Client: My target is an IPExxxVDY family protein from Hydrotalea, with this sequence: MIKQKLDISQMSHDYFDETFIMGIIAPIKNYYFVWMLNNFLDLDFALSTESNIVLHKKNRIYHFNLYKALQPELNLVHLLFHNQCDGEPLLPELKHFDFIWLMKGNGMQNELGVAIAEKIKPLNQVQLVTEIIPDQIKNISNLII

The starting design is an 82-residue minibinder: SVTKEDIEEAIRALREDLRSGKIRRMDGDYAAEALLDIESGNELRRRIVEIAYRVKESESQEEKRELLEEQIELLEKILAAL

This is the structural model for those sequences.
Amino acid sequence: MIKQKLDISQMSHDYFDETFIMGIIAPIKNYYFVWMLNNFLDLDFALSTESNIVLHKKNRIYHFNLYKALQPELNLVHLLFHNQCDGEPLLPELKHFDFIWLMKGNGMQNELGVAIAEKIKPLNQVQLVTEIIPDQIKNISNLII
Amino acid sequence: SVTKEDIEEAIRALREDLRSGKIRRMDGDYAAEALLDIESGNELRRRIVEIAYRVKESESQEEKRELLEEQIELLEKILAAL
């Protein structure tokens, strides 16, 4: 039990070593938000059919939408999670956020993530953008695909 | 219930896509999503949804442009009927 718990914690730390994560409050339709991001940042987010996030809670299964965009020139993968399914949050600690955006890749730098966050803050109906520190989120492993 | 404002917003988004010259996999879904509350038997709605699937599958920006132009024409017909 203790050994298994330590193994899971180490796997979570390794996964998030080269990431930047932000939480977004934007009470707008999912695909309109995705359209705005794609146009404003020149990305190609599309709904992932292979990497849906599934949680087993309260004797049922919850499926959370995941949008994925590749940015090969920067060696980055962008993962945009919708943080709600039928009233259940993907990250309970962040239940008021509509979207969680995880950027992952070799050489991911904090300055790039901060620059993107600053660019999307003035977008229409974006109410809050804040960096998420993975070590501070107990359920952060729910974002591992 | 679909509003004129919803349809007008969709047309503006598609026209912006055409102006920028880069059309993305989910750009056809904006028009389809704008019409979720319209009757499912509506012929114009069905064509708009079909075009959205074709935009996702196409690898040609020229084809995607033609498809979005067709969606705008269909949206304008729906708008005129409201």
């Amino acid at each position: 039990m203790i050994k298994q718990k330590l193994d899971i914690s180490q796997m979570s730390h390794d996964y998030f070593d080269e990431t930047f994560i932000m939480g977004i409050i934007a009470p707008i339709k999912n695909y309109y938000f995705v359209w705005m991001l794609n146009n404003f940042l020149d990305l190609d987010f599309a709904l992932s059919t292979e990497s849906n996030i599934v949680l087993h809670k309260k004797n049922r299964i919850y499926h959370f939408n995941l949008y994925k965009a590749l940015q090969p020139e920067l060696n980055l993968v962008h993962l945009l999670f919708h943080n709600q399914c039928d009233g259940e949050p993907l990250l309970p600690e962040l239940k008021h956020f509509d979207f969680i955006w995880l950027m992952k890749g070799n050489g991911m730098q904090n300055e790039l993530g901060v620059a993107i966050a600053e660019k999307i803050k003035p977008l229409n109906q974006v109410q809050l953008v804040t960096e998420i520190i993975p070590d501070q989120i107990k359920n952060i492993s729910n974002l591992i695909i | 219930s679909v509003t004129k404002e919803d349809i007008e917003e969709a047309i503006r988004a598609l026209r912006e896509d055409l102006r920028s010259g880069k059309i993305r996999r989910m750009d056809g879904d904006y028009a389809a999503e704008a019409l979720l509350d319209i009757e499912s038997g509506n012929e114009l709605r069905r064509r708009i949804v079909e075009i959205a699937y074709r935009v996702k599958e196409s690898e040609s920006q020229e084809e995607k442009r033609e498809l979005l132009e067709e969606q705008i024409e269909l949206l304008e017909k729906i708008l005129a009927a409201l």

Where does it sit?

Consultant: On a helical patch bearing target Tyr31, Tyr32, Trp35 and Asn38, beside an acidic loop with target Asp42 and Asp44. The binder's first two helices cover the aromatic patch, and the loop between them faces the acids. All structures and binding effects here, however plausible, are computed rather than measured.

Client: Call the best design so far the incumbent, and apply each set of swaps to that binder. After Lys22→Pro + Arg25→Val + Asp29→Ser + Glu33→Gln, does binding go down?

Consultant: Yes, it is predicted to fall sharply. In the binder's loop, Lys22 and Arg25 form salt bridges with target Asp42 and Asp44, while in helix 2 Glu33 rests on target Tyr31 and Asp29 has no steady partner. The mutant has no reliable placement, possibly because it gives up positive charge facing the acids.

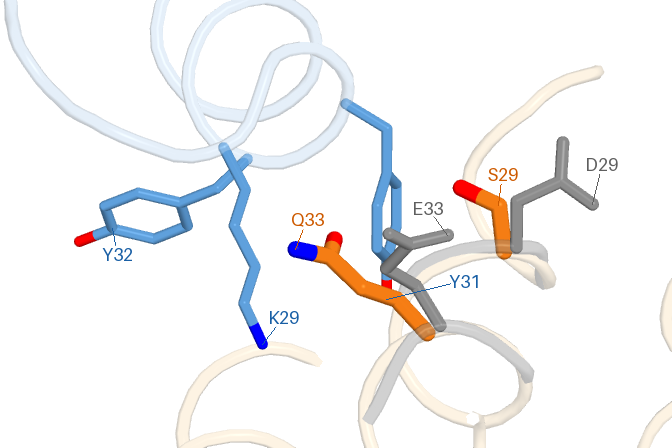
Glu33→Gln and Asp29→Ser are overlaid on the incumbent's pose, with old side chains gray, new ones orange, and target Lys29, Tyr31 and Tyr32 blue. Only one of the repeated predictions is pictured each time, with dashes for its possible hydrogen bonds; the description keeps to bonds found in a majority of the models.

Client: What is the expected outcome of Ala13→Leu + Arg24→Glu + Arg25→Met?

Consultant: Likely much impaired relative to the incumbent. Binder Ala13, in helix 1, lies against target Trp35. Binder Arg24 pairs with target Asp42 and hydrogen-bonds to the backbone of target Asn38 and Leu43. Glutamate there may repel the acidic loop, though the mutant's position is too uncertain to tell.

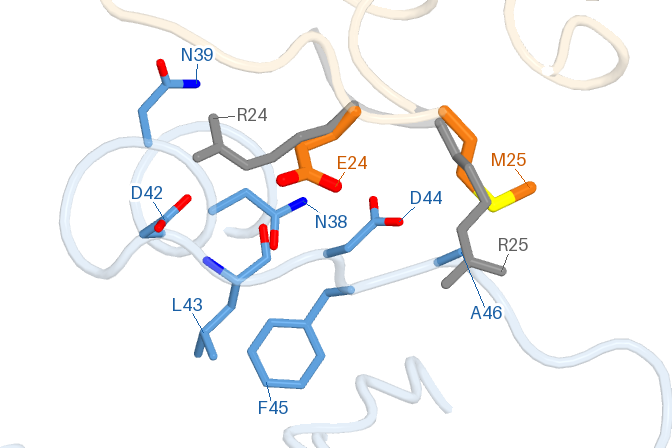
Arg24→Glu and Arg25→Met are overlaid on the incumbent's pose near target Asn38, Asp42 and Asp44.

Client: Should Glu33→Met + Ala34→Val keep, gain or lose binding?

Consultant: It is likely to lose binding. Both helix 2 positions face target Tyr31, the alanine only grazing it. These more hydrophobic replacements yield no dependable arrangement, so contacts cannot explain the loss.

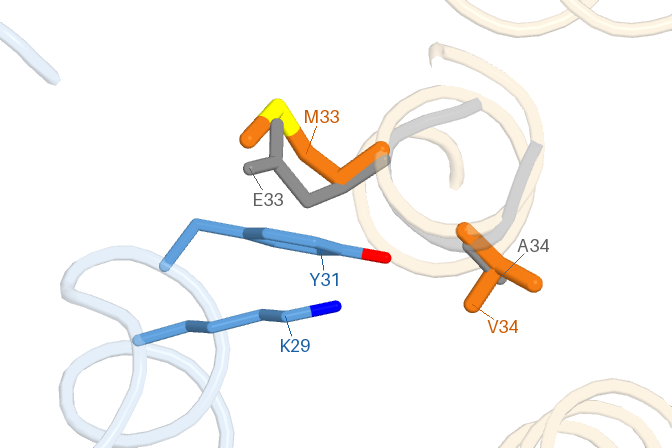
Glu33→Met and Ala34→Val are overlaid on the incumbent's pose near target Lys29 and Tyr31.

Client: Does Asp17→Glu + Ala31→Met reduce affinity?

Consultant: Yes, predicted affinity drops steeply, and the docking becomes uncertain. Binder Asp17, in helix 1, hydrogen-bonds to target Trp35, and a longer acid might misplace that bond. Binder Ala31 has no steady target contact, but methionine could disturb helix 2.

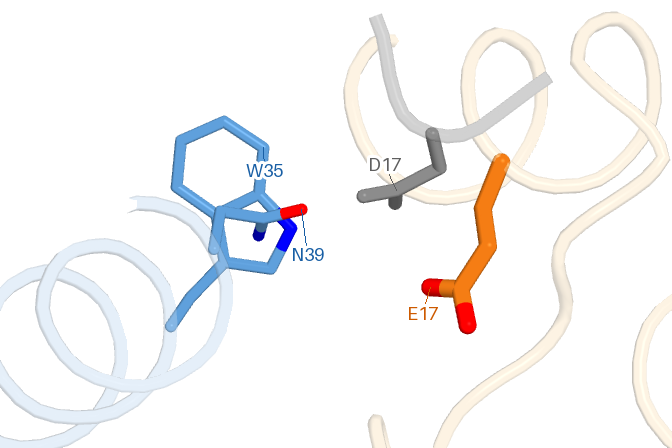
Asp17→Glu appears with target Trp35 and Asn39.

Client: Does Asp17→Gly + Asp29→Ser compromise recognition?

Consultant: Yes, severely in the prediction, with no settled complex. Glycine has no side chain to accept the hydrogen bond from target Trp35 and tends to loosen helices, though the serine may contribute too.

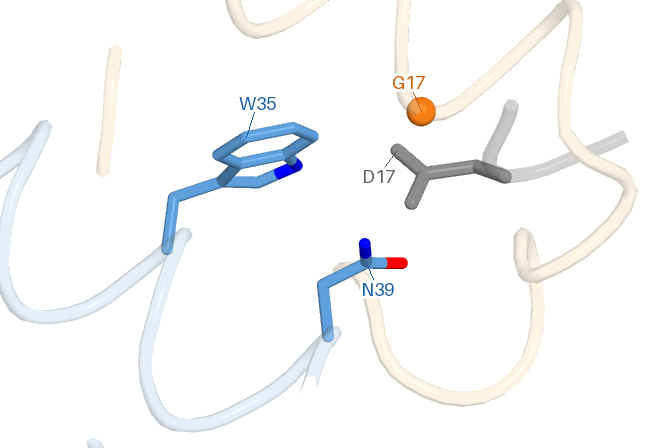
Asp17→Gly is drawn beside target Trp35 and Asn39.

Client: Is binding diminished with Glu9→Arg + Asp17→Glu + Arg24→Ser + Glu33→Lys?

Consultant: Yes, it is predicted to be greatly diminished. Binder Glu9, in helix 1, only brushes target Tyr32, but the other swaps alter partners of target Trp35, Asp42 and Tyr31 together. No trustworthy placement emerges, and no single swap can be blamed.

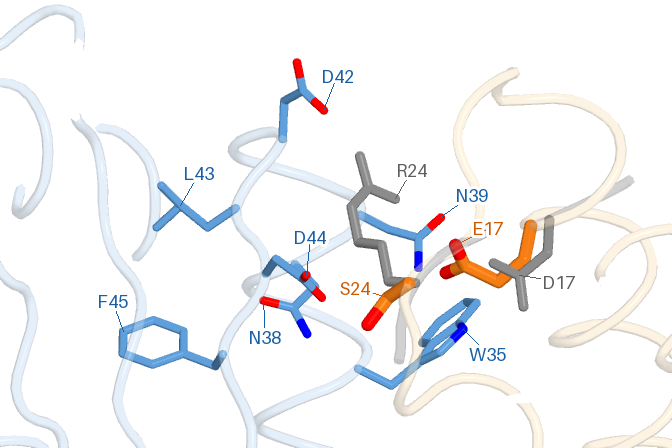
Arg24→Ser and Asp17→Glu are overlaid on the incumbent's pose near target Trp35, Asn38 and Asp42.

Client: After Tyr30→Met + Glu33→Leu, does binding go down?

Consultant: Yes, computed binding goes down. Binder Tyr30, in helix 2, lies against target Tyr31 and Trp35. The mutant's contacts are unresolved, but flexible methionine may substitute poorly for a flat ring among aromatics.

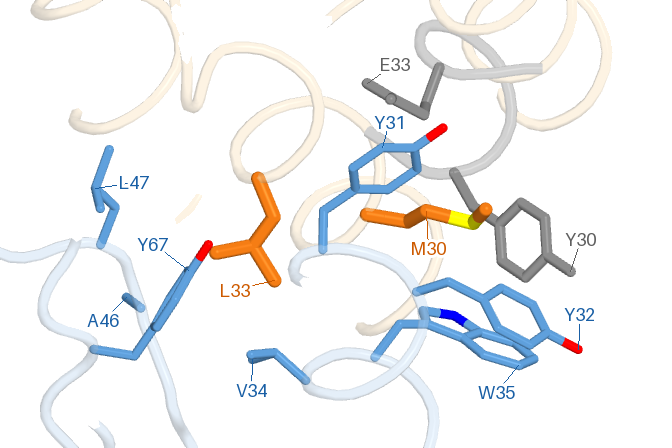
Tyr30→Met and Glu33→Leu appear with target Tyr31, Trp35 and Tyr67.

Client: What outcome is expected for Asp17→Thr + Ala34→Leu?

Consultant: Likely much improved, so this mutant replaces the start as incumbent. Binder Thr17 keeps the hydrogen bond to target Trp35, and Leu34 presses against target Tyr31, which alanine hardly reaches. Fuller hydrophobic packing plausibly helps, though neither swap is isolated. Binder Glu33 also gains a hydrogen bond to target Tyr67, while binder Arg24 loses its packing on target Asp44 and binder Arg25 its hydrogen bonds there.

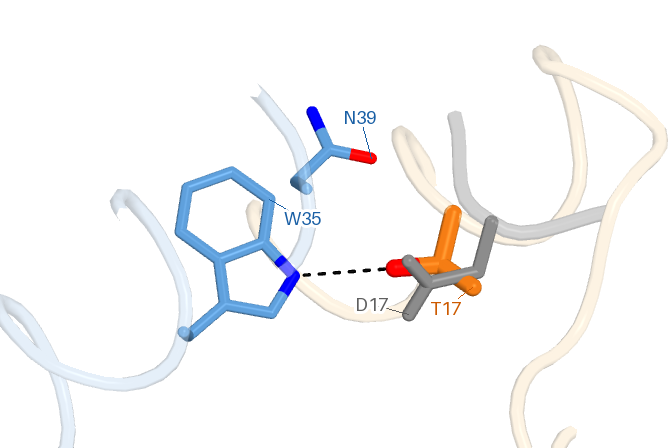
Asp17→Thr appears with target Trp35 and Asn39.

Client: Should Asp6→Ile + Arg24→Glu + Tyr30→Ile keep, gain or lose binding?

Consultant: It is likely to lose heavily. In the incumbent, Asp6 of helix 1 pairs with target Lys29, Arg24 with target Asp42, and Tyr30 nestles against target Tyr31, Tyr32 and Trp35. Giving up the charge pairing and the ring may be why the mutant finds no clear seat.

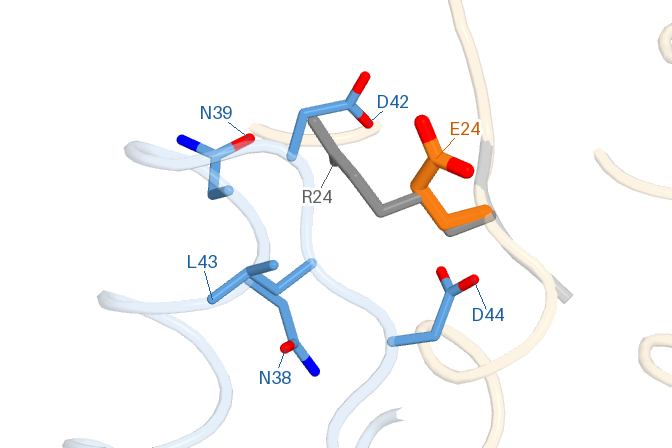
Arg24→Glu is overlaid on the incumbent's pose near target Asn38, Asn39 and Asp42.

Client: Does Lys22→Leu + Arg25→Lys + Glu33→Leu + Leu34→Val reduce affinity?

Consultant: Yes, modelled affinity falls greatly, leaving no reliable complex. The leucines cannot reproduce the salt bridge to target Asp42 or the hydrogen bond to target Tyr67, and valine has less reach toward target Tyr31. Binder Arg25 now lacks a steady partner, so its swap may matter less.

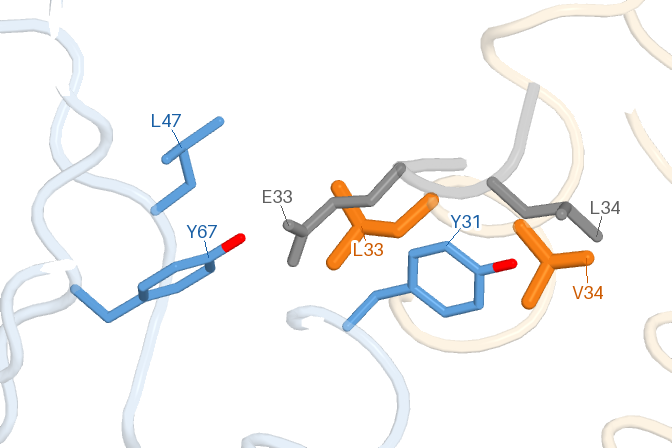
Glu33→Leu and Leu34→Val appear with target Tyr31, Leu47 and Tyr67.

Client: Does Lys22→Arg + Arg24→Tyr + Asp29→His + Tyr30→His compromise recognition?

Consultant: Yes, predicted recognition suffers badly. Binder Arg22 keeps a salt bridge to target Asp42, while Tyr24 trades its own for a hydrogen bond, and binder Arg25 regains target Asp44. But binder His30 misses target Trp35, and His29 merely skims target Tyr31. Binder Asp6, Glu33 and Leu34 lose their salt bridge, hydrogen bond and packing, respectively. Extra loop contact apparently cannot compensate.

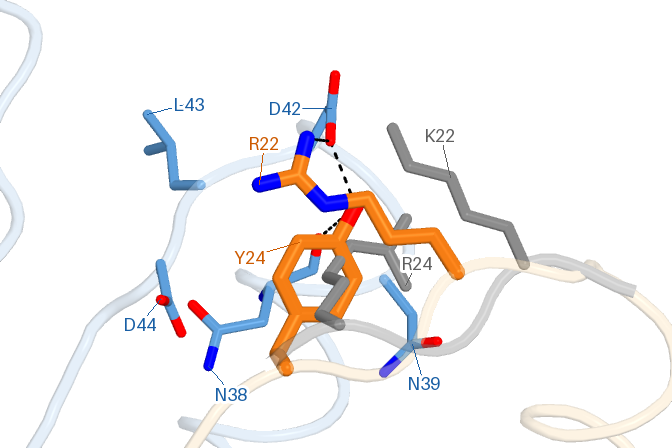
Arg24→Tyr and Lys22→Arg appear with target Asn38, Asp42 and Asp44.

Client: Is binding diminished with Glu9→Gln + Met26→Glu + Asn42→Glu?

Consultant: No, it is predicted to be enhanced, and this becomes the incumbent. Binder Gln9 still lies on target Tyr32, and Glu42, in helix 3, has no steady partner. Loop residue Glu26 trades methionine's packing on target Asp44 for target Ala46, with its charge unfavorably near that aspartate. Binder Asp6 now touches target Lys29 without a salt bridge. Binder Asp37, in helix 2, gains packing and a hydrogen bond with target Tyr31, which may outweigh those costs.

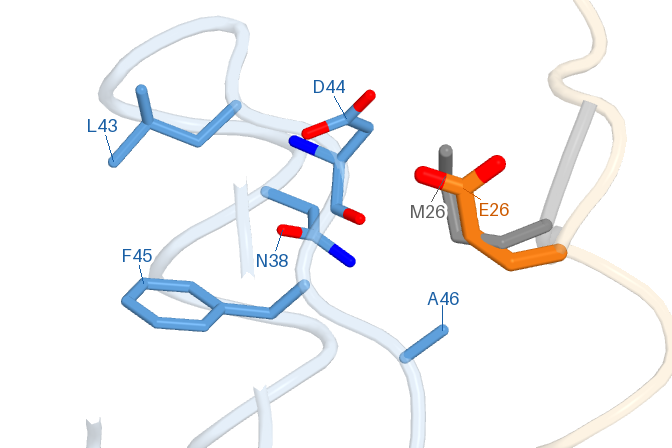
Met26→Glu appears with target Asn38, Asp44 and Ala46.

Client: After Glu16→Asp + Glu26→Asp, does binding go down?

Consultant: Yes, it is expected to go down. Binder residue 16, in helix 1, still touches target Trp35, and residue 26 keeps target Ala46 while no longer crowding the charge of target Asp44. The contacts do not explain this loss.

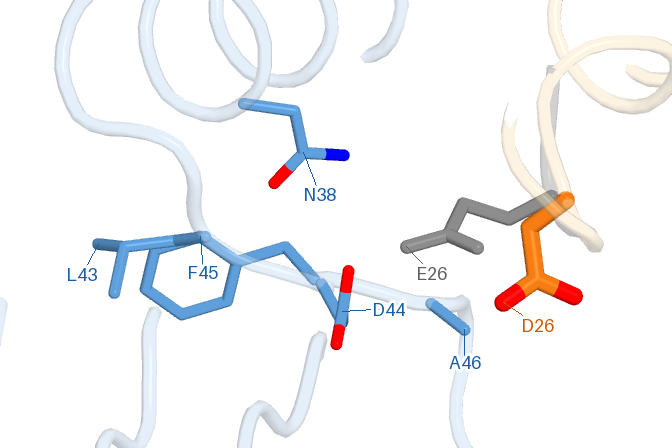
Glu26→Asp appears with target Asn38, Asp44 and Ala46.

Client: Should Glu26→Asp + Asp37→His keep, gain or lose binding?

Consultant: It is likely to lose a great deal. Binder Asp26 keeps target Ala46 and Asp6 regains its salt bridge, but His37 loses the hydrogen bond to target Tyr31 and scarcely meets it. The previous mutant shares Glu26→Asp and suffers less, suggesting that binder Asp37 matters.

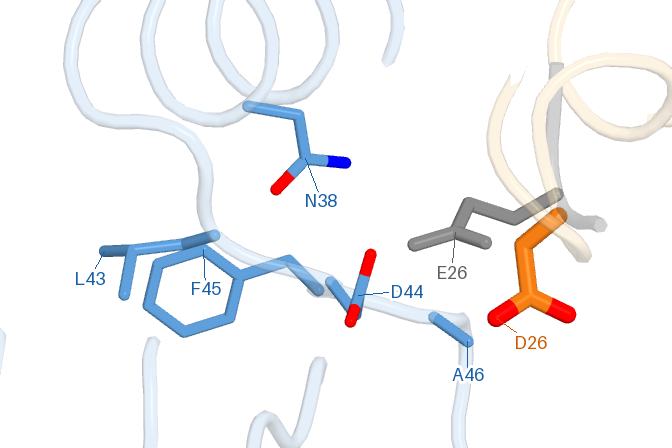
Glu26→Asp is drawn beside target Leu43, Asp44 and Ala46.

Client: Does Tyr30→Phe + Glu33→Asp reduce affinity?

Consultant: Yes, predicted affinity decreases sharply, with no convincing placement. Phenylalanine keeps the ring but drops the hydroxyl, and aspartate may be too short to reach target Tyr67. Either conservative swap could be responsible.

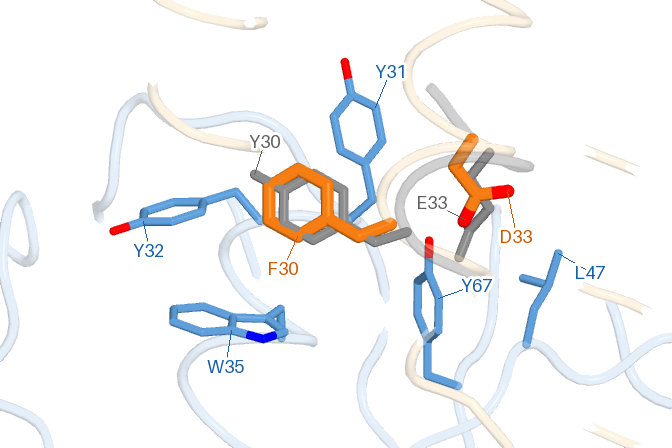
Tyr30→Phe and Glu33→Asp appear with target Tyr31, Tyr32, Trp35 and Tyr67.

Client: Does Ser1→Gly + Gln9→Glu + Glu33→Met compromise recognition?

Consultant: Yes, modelled recognition is far poorer. The binder's terminal Gly1 keeps a backbone hydrogen bond to target Lys29, and binder Glu9 and Asp29 gain hydrogen bonds to target Tyr32 and Leu47. However, binder Met33 lies on target Tyr31 and Leu47 without bonding to target Tyr67, and binder Glu16 and Thr17 release target Trp35. Those losses may dominate.

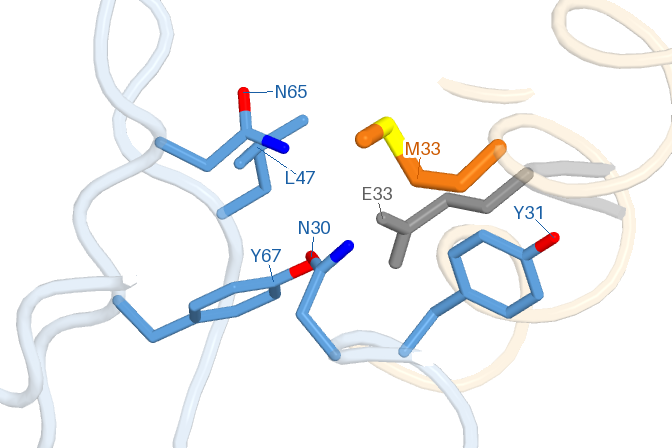
Glu33→Met appears with target Tyr31, Leu47 and Tyr67.

Client: Is binding diminished with Tyr30→Asn + Glu33→Lys?

Consultant: Yes, a large loss is predicted, and the binder's position is undetermined. Asparagine probably cannot cover the aromatic patch as tyrosine does, and lysine cannot accept a hydrogen bond from target Tyr67.

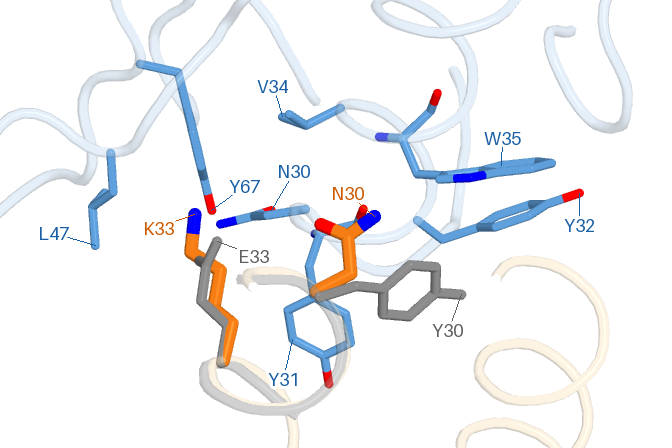
Glu33→Lys and Tyr30→Asn are overlaid on the incumbent's pose near target Tyr31, Trp35 and Tyr67.

Client: After Asp27→Gly + Glu59→Asp + Ile78→Val + Ala81→Lys, does binding go down?

Consultant: No, predicted binding goes up, making this the incumbent. These positions, in helix 2, a later loop and helix 4, have no steady target contact before or after. Binder Glu26, however, gains a hydrogen bond to target Asn38 and sheds its charge clash with target Asp44. The adjacent glycine may let it reorient, but that swap is not isolated.

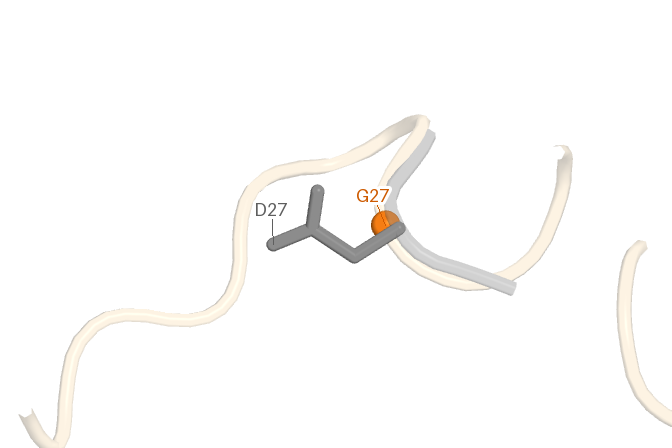
Asp27→Gly appears with no target residue near enough to draw.

Client: Which design is best overall?

Consultant: This incumbent, with a confidently modelled interface and far better predicted binding than the start. It carries Glu9→Gln + Asp17→Thr + Met26→Glu + Asp27→Gly + Ala34→Leu + Asn42→Glu + Glu59→Asp + Ile78→Val + Ala81→Lys, giving: SVTKEDIEQAIRALRETLRSGKIRREGGDYAAELLLDIESGEELRRRIVEIAYRVKESDSQEEKRELLEEQIELLEKVLAKL

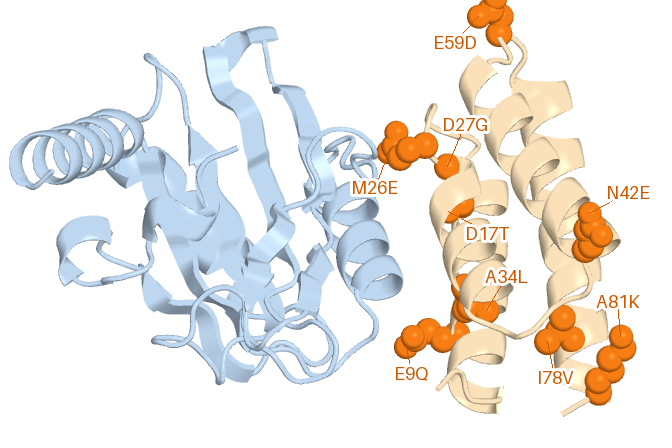
The whole final complex shows the target in pale blue and the binder in pale orange, with side chains that differ from the start as orange spheres.

Client: What does this target want from a binder?

Consultant: The predictions favor close coverage of its aromatic patch: binder Tyr30 against target Tyr31, Tyr32 and Trp35, hydrophobic Leu34 on target Tyr31, and the acids Glu33 and Asp37 hydrogen-bonding to target Tyr67 and Tyr31. Binder Gln9 and small Ala13 cover target Tyr32 and Trp35, while Ser1 and Asp6 meet target Lys29. Binder Thr17 accompanies the largest gain, although its hydrogen bond is not a steady feature of the final model. In the binder's loop, they favor positive Arg24 facing target Asp42, and Glu26 reaching target Asn38.

They disfavor replacing binder Arg24, Tyr30, Glu33 or Asp37, shortening Glu26, and putting glycine or glutamate at binder position 17. Every mutant combines swaps, so each of these preferences remains an inference.